The target is the putative pre-16S rRNA nuclease from a bacterium, and the binder is a nanobody numbered sequentially from its first residue.

Target sequence: MVIISFDVGVKRIGVAVCDANQIIASPLKTLINNNNLDIELKKIFKEYNPEKILIGNPVNMDGSKNNSIDFIEKFVNKIKNLFPDKEIIFWDERLTSKDAEEIMIKANTSRKKRKNKIDMVAAALILRSYLNSNRLR

Starting nanobody: EVQLLESGGGLVQPGGSLRLSCAASGRTFSRYSMAWFRQAPGKERELVSEIFRSGSTNYADSVKGRFTISRDNSKNTLYLQMNSLKPEDTAVYYCNALSISIGTNGDYWGQGTLVTVSS

In silico complex, binder last:
């Protein structure tokens, strides 16, 4: 069954999915956090029908006062509202944006294209980390 | 592991008021983002209001100005003050707690309390 992952930002949300056998994590797209987000999420869930939803949890969210994570909490409540029967799991996303940029620099991707794709590659790194942890048990 | 118990639901006439309570049995109530959801008969569940760990709040457009969410961390209790109630507010109201912790299901729900707005 497919797992979908999200790298949630204030303005942009990176999306990644895995194959049905949960072996390979692949970037899917970057969504804009605007009035059309619900529509885009519904399209993705209709196509992939994931069993699990993985949401990145950066280390700086661990209880710092006024380092707001409201946008993540709001996104999670949106997912719960739209897809009430899907399991949500939070996963470590430390250093994923830096790792994503390094991968894209090594792939000789232009600076503009790197900015447009960082979020979806970061989402794929989060998902890959989760899949690897399940295999290593 | 938090258990949530809603109370305060009942039958009320249009224009009336109710205050819902949600008692949490657990250690650190302040670590949770809290929300109220509702589900009317034959309809999908919808978010009514949320209060984030920061203390910031958000409301569905249909209830803005009439409902007020609040929390008392010393009593481990979430509240929803519902004023100017309308028949379309009739629903089962659910308390929800969210804890963002790596590798866990940090999503907790109460059993719900019924609110009926009818003459």
């Amino acid at each position: 069954m497919v797992i979908i992952s999200f790298d949630v930002g204030v303005k942009r949300i990176g999306v990644a999915v895995c194959d049905a056998n949960q072996i390979i994590a692949s970037p899917l797209k970057t969504l804009i956090n605007n009035n059309n987000l619900d529509i885009e999420l519904k399209k993705i869930f209709k196509e992939y029908n994931p069993e699990k939803i993985l949401i990145g949890n950066p280390v700086n969210m661990d209880g710092s006062k006024n380092n707001s994570i409201d946008f993540i909490e709001k996104f999670v409540n949106k997912i719960k509202n739209l897809f009430p029967d899907k399991e949500i799991i939070f996963w470590d996303e430390r250093l994923t944006s830096k790792d994503a940029e390094e991968i894209m620099i090594k792939a000789n991707t232009s600076r503009k294209k790197r900015k447009n794709k960082i979020d979806m590659v970061a989402a794929a790194l989060i998902l890959r980390s989760y899949l690897n942890s399940n295999r290593l048990r | 592991e938090v258990q949530l118990l809603e109370s305060g639901g009942g039958l009320v006439q249009p224009g009336g008021s109710l205050r819902l309570s949600c008692a949490a049995s657990g250690r650190t109530f302040s670590r949770y983002s809290m929300a109220w959801f509702r589900q009317a008969p034959g309809k999908e569940r919808e978010l009514v209001s949320e209060i984030f760990r920061s203390g910031s709040t958000n409301y569905a457009d249909s209830v803005k100005g009439r409902f007020t969410i609040s929390r008392d961390n010393s009593k481990n209790t979430l509240y929803l003050q519902m004023n100017s109630l309308k028949p379309e507010d009739t629903a089962v109201y659910y308390c929800n707690a969210l804890s963002i912790s790596i590798g866990t299901n940090g999503d907790y729900w109460g059993q719900g309390t019924l609110v009926t707005v009818s003459s």

All the structures here were modelled, and every effect on binding was judged in silico from how a model scored the interface; nothing was measured.

Trial 1 tested the swaps S33→R/I102→R on the starting design. Relative to that design, the first current lead, S33→R/I102→R was predicted to bind far worse. S33, in CDR1, had rested against the target's E73, while I102, in CDR3, had lain against the target's N57, W91 and D92. With both arginines in place, the model could not settle on a trustworthy placement, so no new contacts can be read. One possible reason is size at position 33, where arginine is far larger than serine. The starting design stayed in the lead.

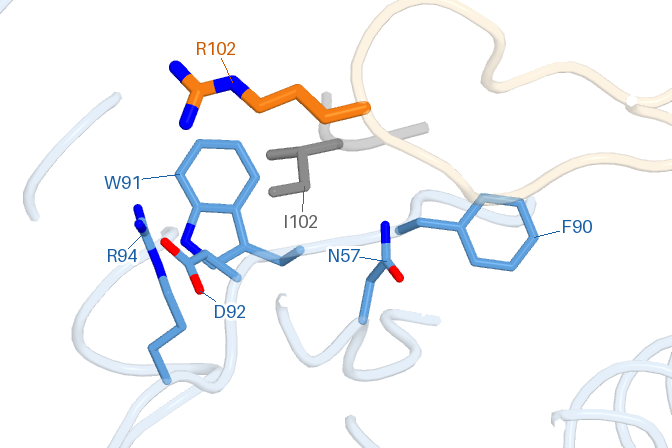
Close-up of I102→R laid onto the earlier design's pose, with the old side chain in gray, the new one in orange and the target's N57, F90, W91, D92 and R94 in blue. The close-ups each come from a single predicted structure, whose polar contacts are dashed; some don't hold up in repeat predictions, and the text doesn't count them.

Trial 2 tested F52→W/N105→G. Under F52→W/N105→G, the interface was predicted to become much weaker. F52, in CDR2, had packed against the target's D70, E73 and K74; N105, in CDR3, had only brushed the target's I88. The variant was not placed with any confidence. Tryptophan keeps the aromatic character of phenylalanine but is bulkier, so crowding may have played a part, though the glycine swap could also have contributed. The lead did not change.

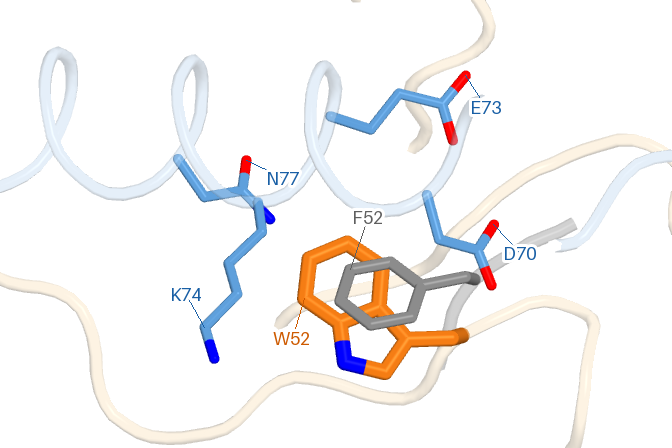
Close-up of F52→W beside the target's D70, E73, K74 and N77.

Trial 3 tested R53→M/L98→Y. In silico, R53→M/L98→Y was expected to lower affinity for the target by a wide margin. In the current lead, R53 of CDR2 formed a salt bridge with the target's E73, and L98 of CDR3 packed against the target's E73, V76 and F90. No dependable pose came back for the pair. Methionine carries no charge, so it could not have replaced the salt bridge, which may be part of the reason. The two swaps cannot be separated here, and the starting design remained the lead.

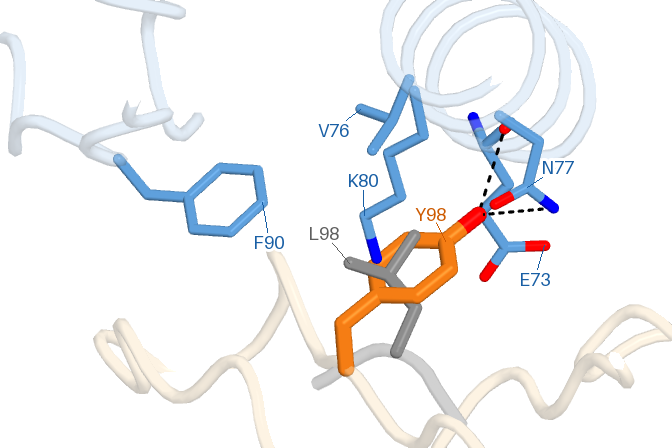
Close-up of L98→Y beside the target's E73, V76, N77, K80 and F90.

Trial 4 tested R53→Y/G106→Y. In silico, the R53→Y/G106→Y variant's affinity declined sharply relative to the current lead. R53 had again been the partner of the target's E73, and G106, in CDR3, had lightly touched the target's F90. The model found no placement it could trust. Tyrosine, like methionine, cannot offer E73 a positive charge, which fits the result. The second tyrosine also put a large ring where there had been no side chain, so the blame may be shared. The lead was kept.

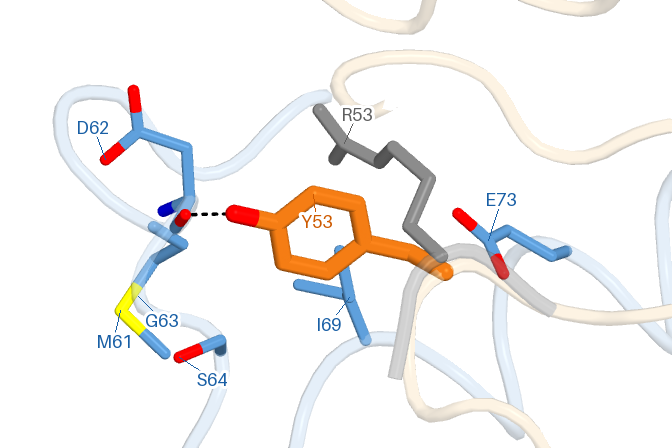
Close-up of R53→Y beside the target's M61, D62, G63, S64, I69 and E73.

Trial 5 tested S33→G/I102→L. Relative to the current lead, S33→G/I102→L was predicted to bind about the same. G33 was left only grazing the target's E73, where the serine had packed against it. L102 held on to the target's N57 and D92 but lost W91. Leucine and isoleucine are alike in size and greasiness, which may be why so little changed in CDR3. With no gain predicted, the starting design stayed as the lead.

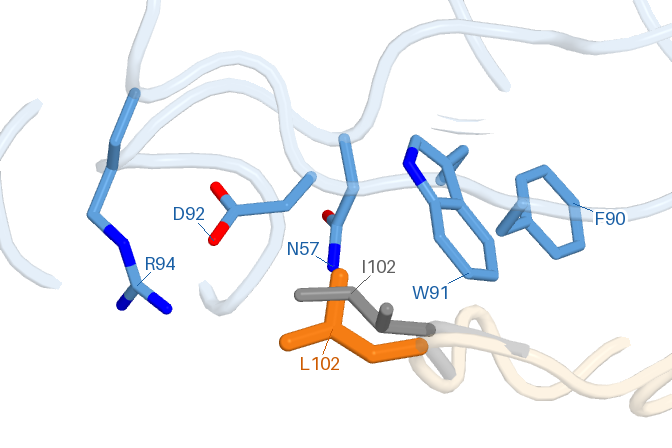
Close-up of I102→L beside the target's N57, F90, W91, D92 and R94.

Trial 6 tested N96→K/L98→Y, both in CDR3. Under N96→K/L98→Y, the interface was predicted to become weaker. N96 had hydrogen-bonded to the target's K80; K96 lost that bond and merely skimmed N81. Y98 packed on N77 instead of the E73, V76 and F90 that L98 had covered. Further off, S33 lost E73, F37 lost K80, and the backbone of L47 lost its hydrogen bond to N81. Placing a lysine near the target's K80 probably brought unhelpful like charge, but the tyrosine may have mattered as much. The lead stood.

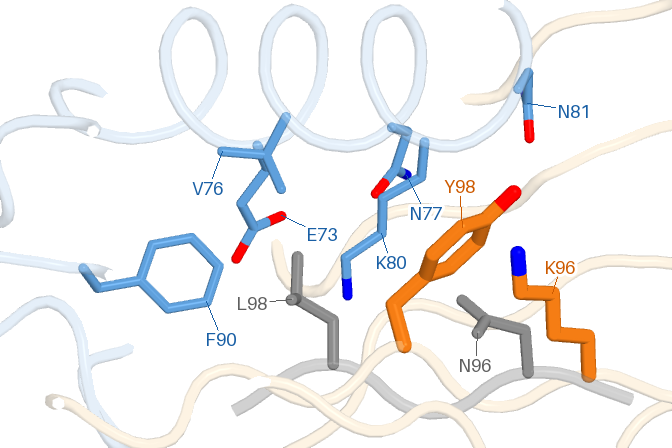
Close-up of L98→Y and N96→K beside the target's E73, V76, N77, K80, N81 and F90.

Trial 7 tested F52→Q/S54→M, both in CDR2. In silico, F52→Q/S54→M was expected to lower affinity for the target by a large amount. F52 had packed on the target's D70, E73 and K74, and S54 had hydrogen-bonded to D70. The variant gave no reliable pose. Methionine's side chain has no group suited to replacing the serine's hydrogen bond, a plausible contributor, while glutamine swapped a greasy ring for a polar chain. The starting design remained in front.

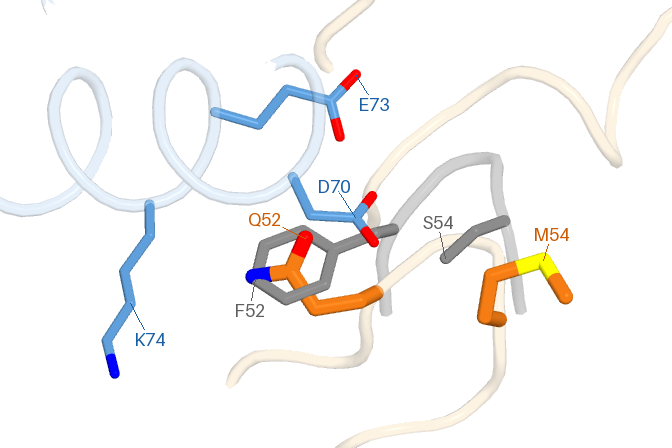
Close-up of F52→Q and S54→M beside the target's D70, E73 and K74.

Trial 8 tested E50→S/S54→T, again in CDR2. In silico, the E50→S/S54→T variant's affinity fell far below that of the current lead. E50 had hydrogen-bonded to the target's N77, and S54 to D70. Once more the model gave no placement worth trusting. Threonine keeps serine's hydroxyl, so the loss may owe more to E50, whose replacement is much shorter and uncharged; still, threonine's extra bulk cannot be ruled out. The lead was unchanged.

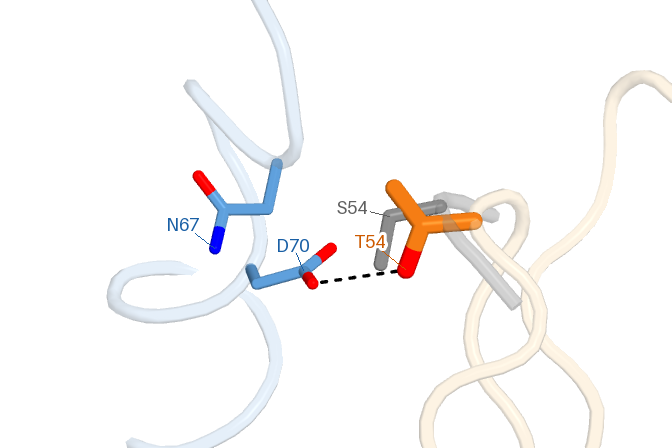
Close-up of S54→T beside the target's N67 and D70.

Trial 9 tested F52→N/D107→N. Relative to the current lead, F52→N/D107→N was predicted to bind worse. N52 kept no steady contact with the target, whereas F52 had covered D70, E73 and K74. In CDR3, N107 packed on the target's K80 and I88 but could not keep the salt bridge D107 had made with K80, since asparagine is uncharged. S33 and R53 both lost E73, and S54 lost D70. New contacts, including a salt bridge from E44 to the target's K42, did not make up for this. The starting design stayed in the lead.

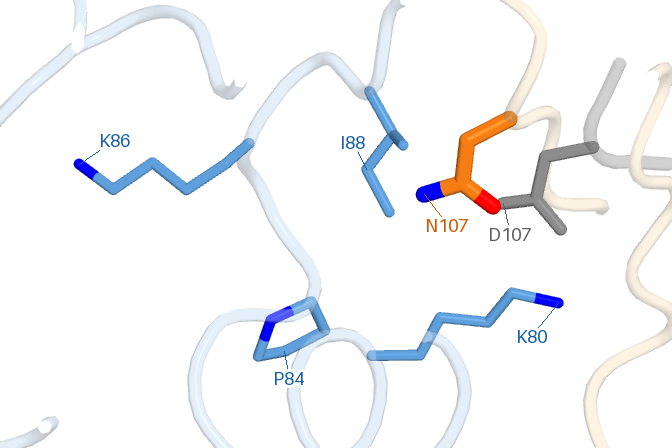
Close-up of D107→N beside the target's K80, P84, K86 and I88.

Trial 10 tested S33→F/L98→I. Under S33→F/L98→I, the interface was predicted to become far weaker. S33 had sat against the target's E73, and L98 against E73, V76 and F90. The variant could not be positioned confidently. Isoleucine is as greasy as leucine but branches differently, while phenylalanine is far larger than serine; the bigger change in size may be the likelier cause, but the pair does not prove it. The lead held.

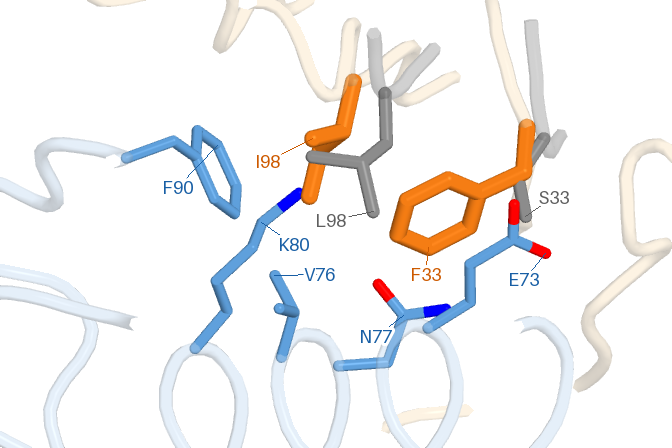
Close-up of L98→I and S33→F beside the target's E73, V76, N77, K80 and F90.

Trial 11 tested I102→M/D107→L, both in CDR3. In silico, I102→M/D107→L was expected to lower affinity for the target severely. I102 had packed on the target's N57, W91 and D92, and D107 had formed its salt bridge with K80. No convincing pose emerged. Leucine has no charge to offer K80, a likely part of the problem, whereas methionine at least preserved a greasy side chain. The starting design was still the lead.

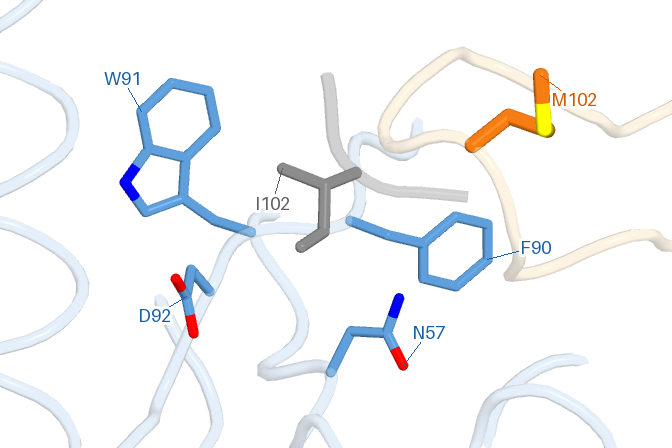
Close-up of I102→M laid onto the earlier design's pose, beside the target's N57, F90, W91 and D92.

Trial 12 tested I102→R/T104→E, both in CDR3. In silico, the I102→R/T104→E variant's affinity improved over the current lead. R102 gave up the contacts of I102 and came near the target's R94, a like charge that should not help by itself. E104 had no steady contact, where T104 had lightly touched I88, I89 and F90. The gains lay nearby: I100 now packed on E73, and N105 hydrogen-bonded to N57 and packed on F90, though G103 lost its backbone bond to F90. The contacts do not show which swap mattered. This variant became the current lead, and both swaps were carried forward.

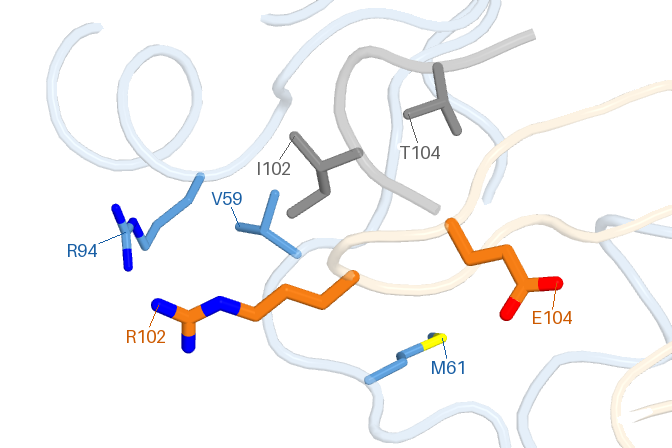
Close-up of I102→R and T104→E, with the old binder laid onto the new pose, beside the target's V59, M61 and R94.

Trial 13 tested R102→E/D107→E on the new lead. Relative to it, R102→E/D107→E was predicted to bind worse. E102 found no steady partner on the target. E107 preserved the salt bridge with K80, as its negative charge would allow, but not the packing D107 had also made there. N105 lost both N57 and F90, which may account for some of the decline. I100 gained packing on I69 and a backbone hydrogen bond to E73, evidently not enough to compensate. The lead from trial 12 was retained.

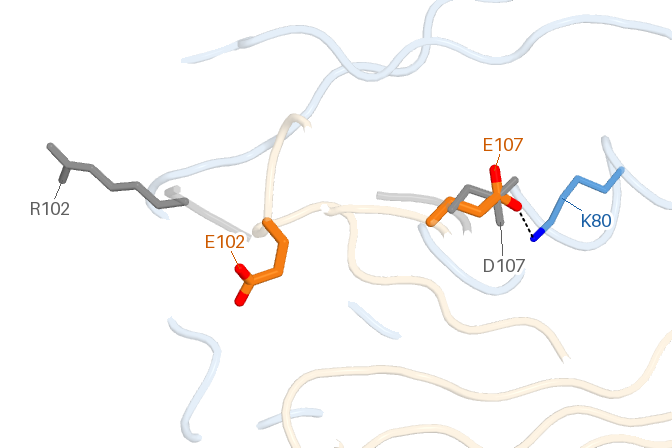
Close-up of R102→E and D107→E, with the old binder laid onto the new pose, beside the target's K80.

Trial 14 tested N58→R/G106→A. Under N58→R/G106→A, the interface was predicted to become weaker. N58, in CDR2, had scarcely met the target's K74; R58 packed on it, placing two positive charges close together, a probable cost. A106 did gain contacts, packing on I88 and F90 and forming a backbone-to-backbone hydrogen bond with I88. Against that, I100 lost E73 and N105 lost its bond to N57. The trial 12 design continued as the lead.

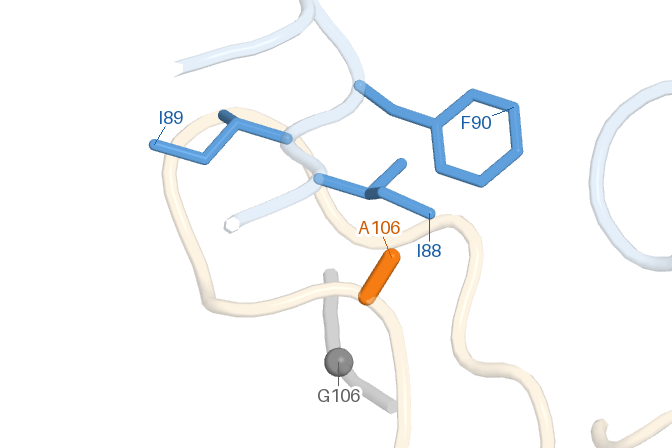
Close-up of G106→A, with the old binder laid onto the new pose, beside the target's I88, I89 and F90.

Trial 15 tested L98→G/I100→G, both in CDR3. In silico, L98→G/I100→G was expected to lower affinity for the target drastically. L98 had packed on the target's E73, V76 and F90, and I100 on I72, E73 and F90. The model offered no pose to rely on. Glycine has no side chain to pack with, so removing two greasy ones at once probably stripped away much of the loop's grip. The lead did not move.

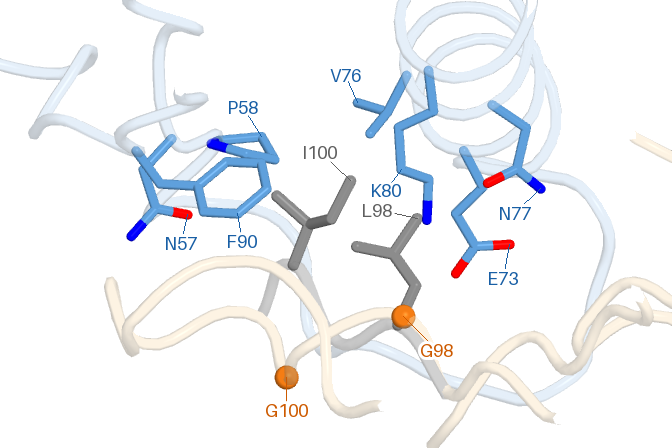
Close-up of I100→G and L98→G laid onto the earlier design's pose, beside the target's N57, P58, E73, V76, N77, K80 and F90.

Trial 16 tested F52→L/S101→G. In silico, the F52→L/S101→G variant's affinity improved over the current lead. In CDR2, L52 still packed on the target's D70 and K74, though no longer on E73. In CDR3, S101 had just touched N57; G101 formed a hydrogen bond to it through its backbone. Leucine is smaller than phenylalanine yet still greasy, which may suit this spot, but the glycine could equally have brought the gain. E44 also came close to D85, a like charge. Both swaps were carried forward in the new current lead.

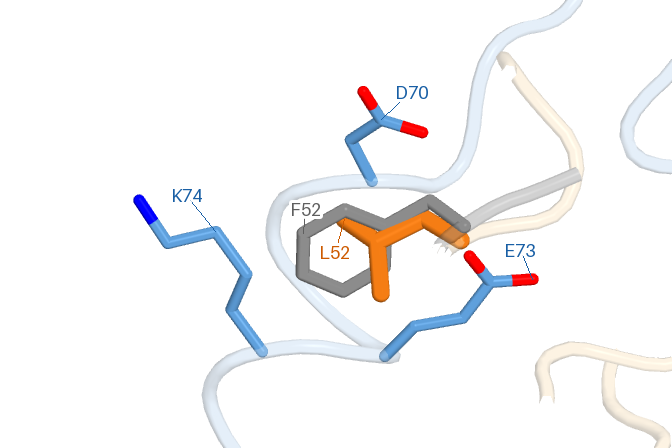
Close-up of F52→L beside the target's D70, E73 and K74.

Trial 17 tested E50→R/L98→A. Relative to the current lead, E50→R/L98→A was predicted to bind far worse. R50 packed on the target's N77 and hydrogen-bonded to N81, in place of E50's bond to N77. A98 reached only K80, losing E73, V76 and F90. The whole pose shifted: S33 left E73 for N77, and F37 traded K80 for P84. Alanine's small side chain offers less to pack with than leucine's, which may have loosened the anchor, though the reversed charge at 50 was changed too. The trial 16 design kept the lead.

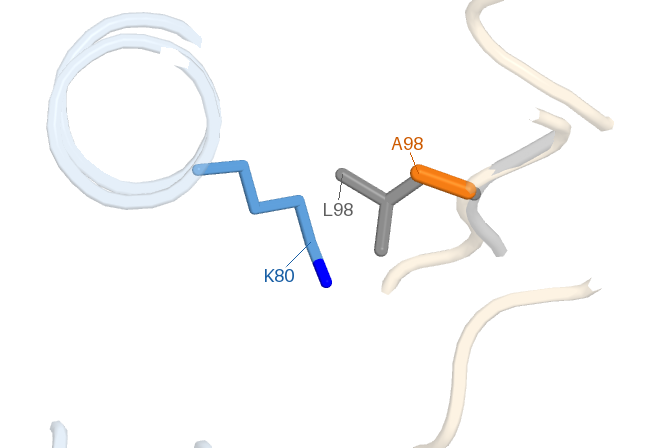
Close-up of L98→A, with the old binder laid onto the new pose, beside the target's K80.

The overall best was therefore the trial 16 design, which carries F52→L, S101→G, I102→R and T104→E and is predicted to bind far better than the start.

Final nanobody: EVQLLESGGGLVQPGGSLRLSCAASGRTFSRYSMAWFRQAPGKERELVSEILRSGSTNYADSVKGRFTISRDNSKNTLYLQMNSLKPEDTAVYYCNALSIGRGENGDYWGQGTLVTVSS

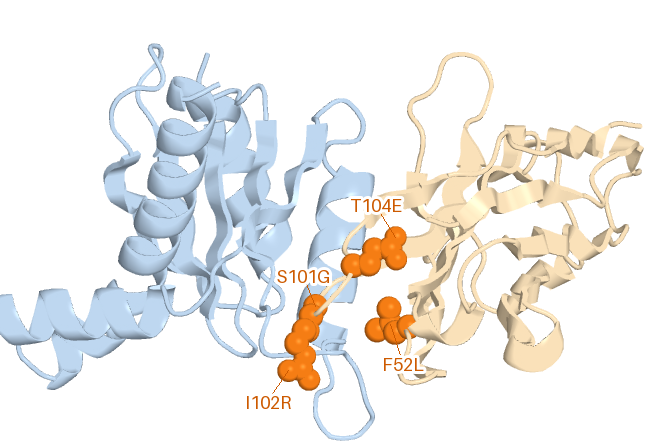
The whole final complex, with the target in pale blue, the binder in pale orange and the side chains that differ from the start as orange spheres.

What the predictions favor for this target is a greasy CDR3 anchor framed by polar and charged contacts. L98 packs on the target's E73, V76 and F90, and I100 on I72, E73 and F90. Tyrosine, isoleucine, glycine and alanine at 98 all came with predicted losses, always beside another swap, so keeping leucine is the cautious choice. I100 was tested only as glycine, together with L98→G.

Around that anchor, D107 should stay negative to pair with the target's K80, although glutamate kept the bridge in a variant that still fell behind. N96 also serves K80, and lysine there looks unwise. In CDR2, E50 and S54 are best left alone, for their bonds to N77 and D70. R53 fared badly as methionine or tyrosine, but in the final model its listed contact with E73 comes from its backbone, so the value of its charge is less certain.

Position 52 seems to want a greasy side chain of moderate size: leucine was in a winning pair, while tryptophan, glutamine and asparagine were in losing ones. Position 33 tolerated glycine, but arginine and phenylalanine appeared only in poor variants, so small is safer. Position 102 is more forgiving and depends on its company: leucine was neutral, and arginine appeared in both a failed pair and a successful one. Things to avoid are extra positive charge near K74 and K80, bulk at 33, and trimming the greasy side chains of CDR3. Because every trial changed two residues, these remain leanings to test singly, not settled rules.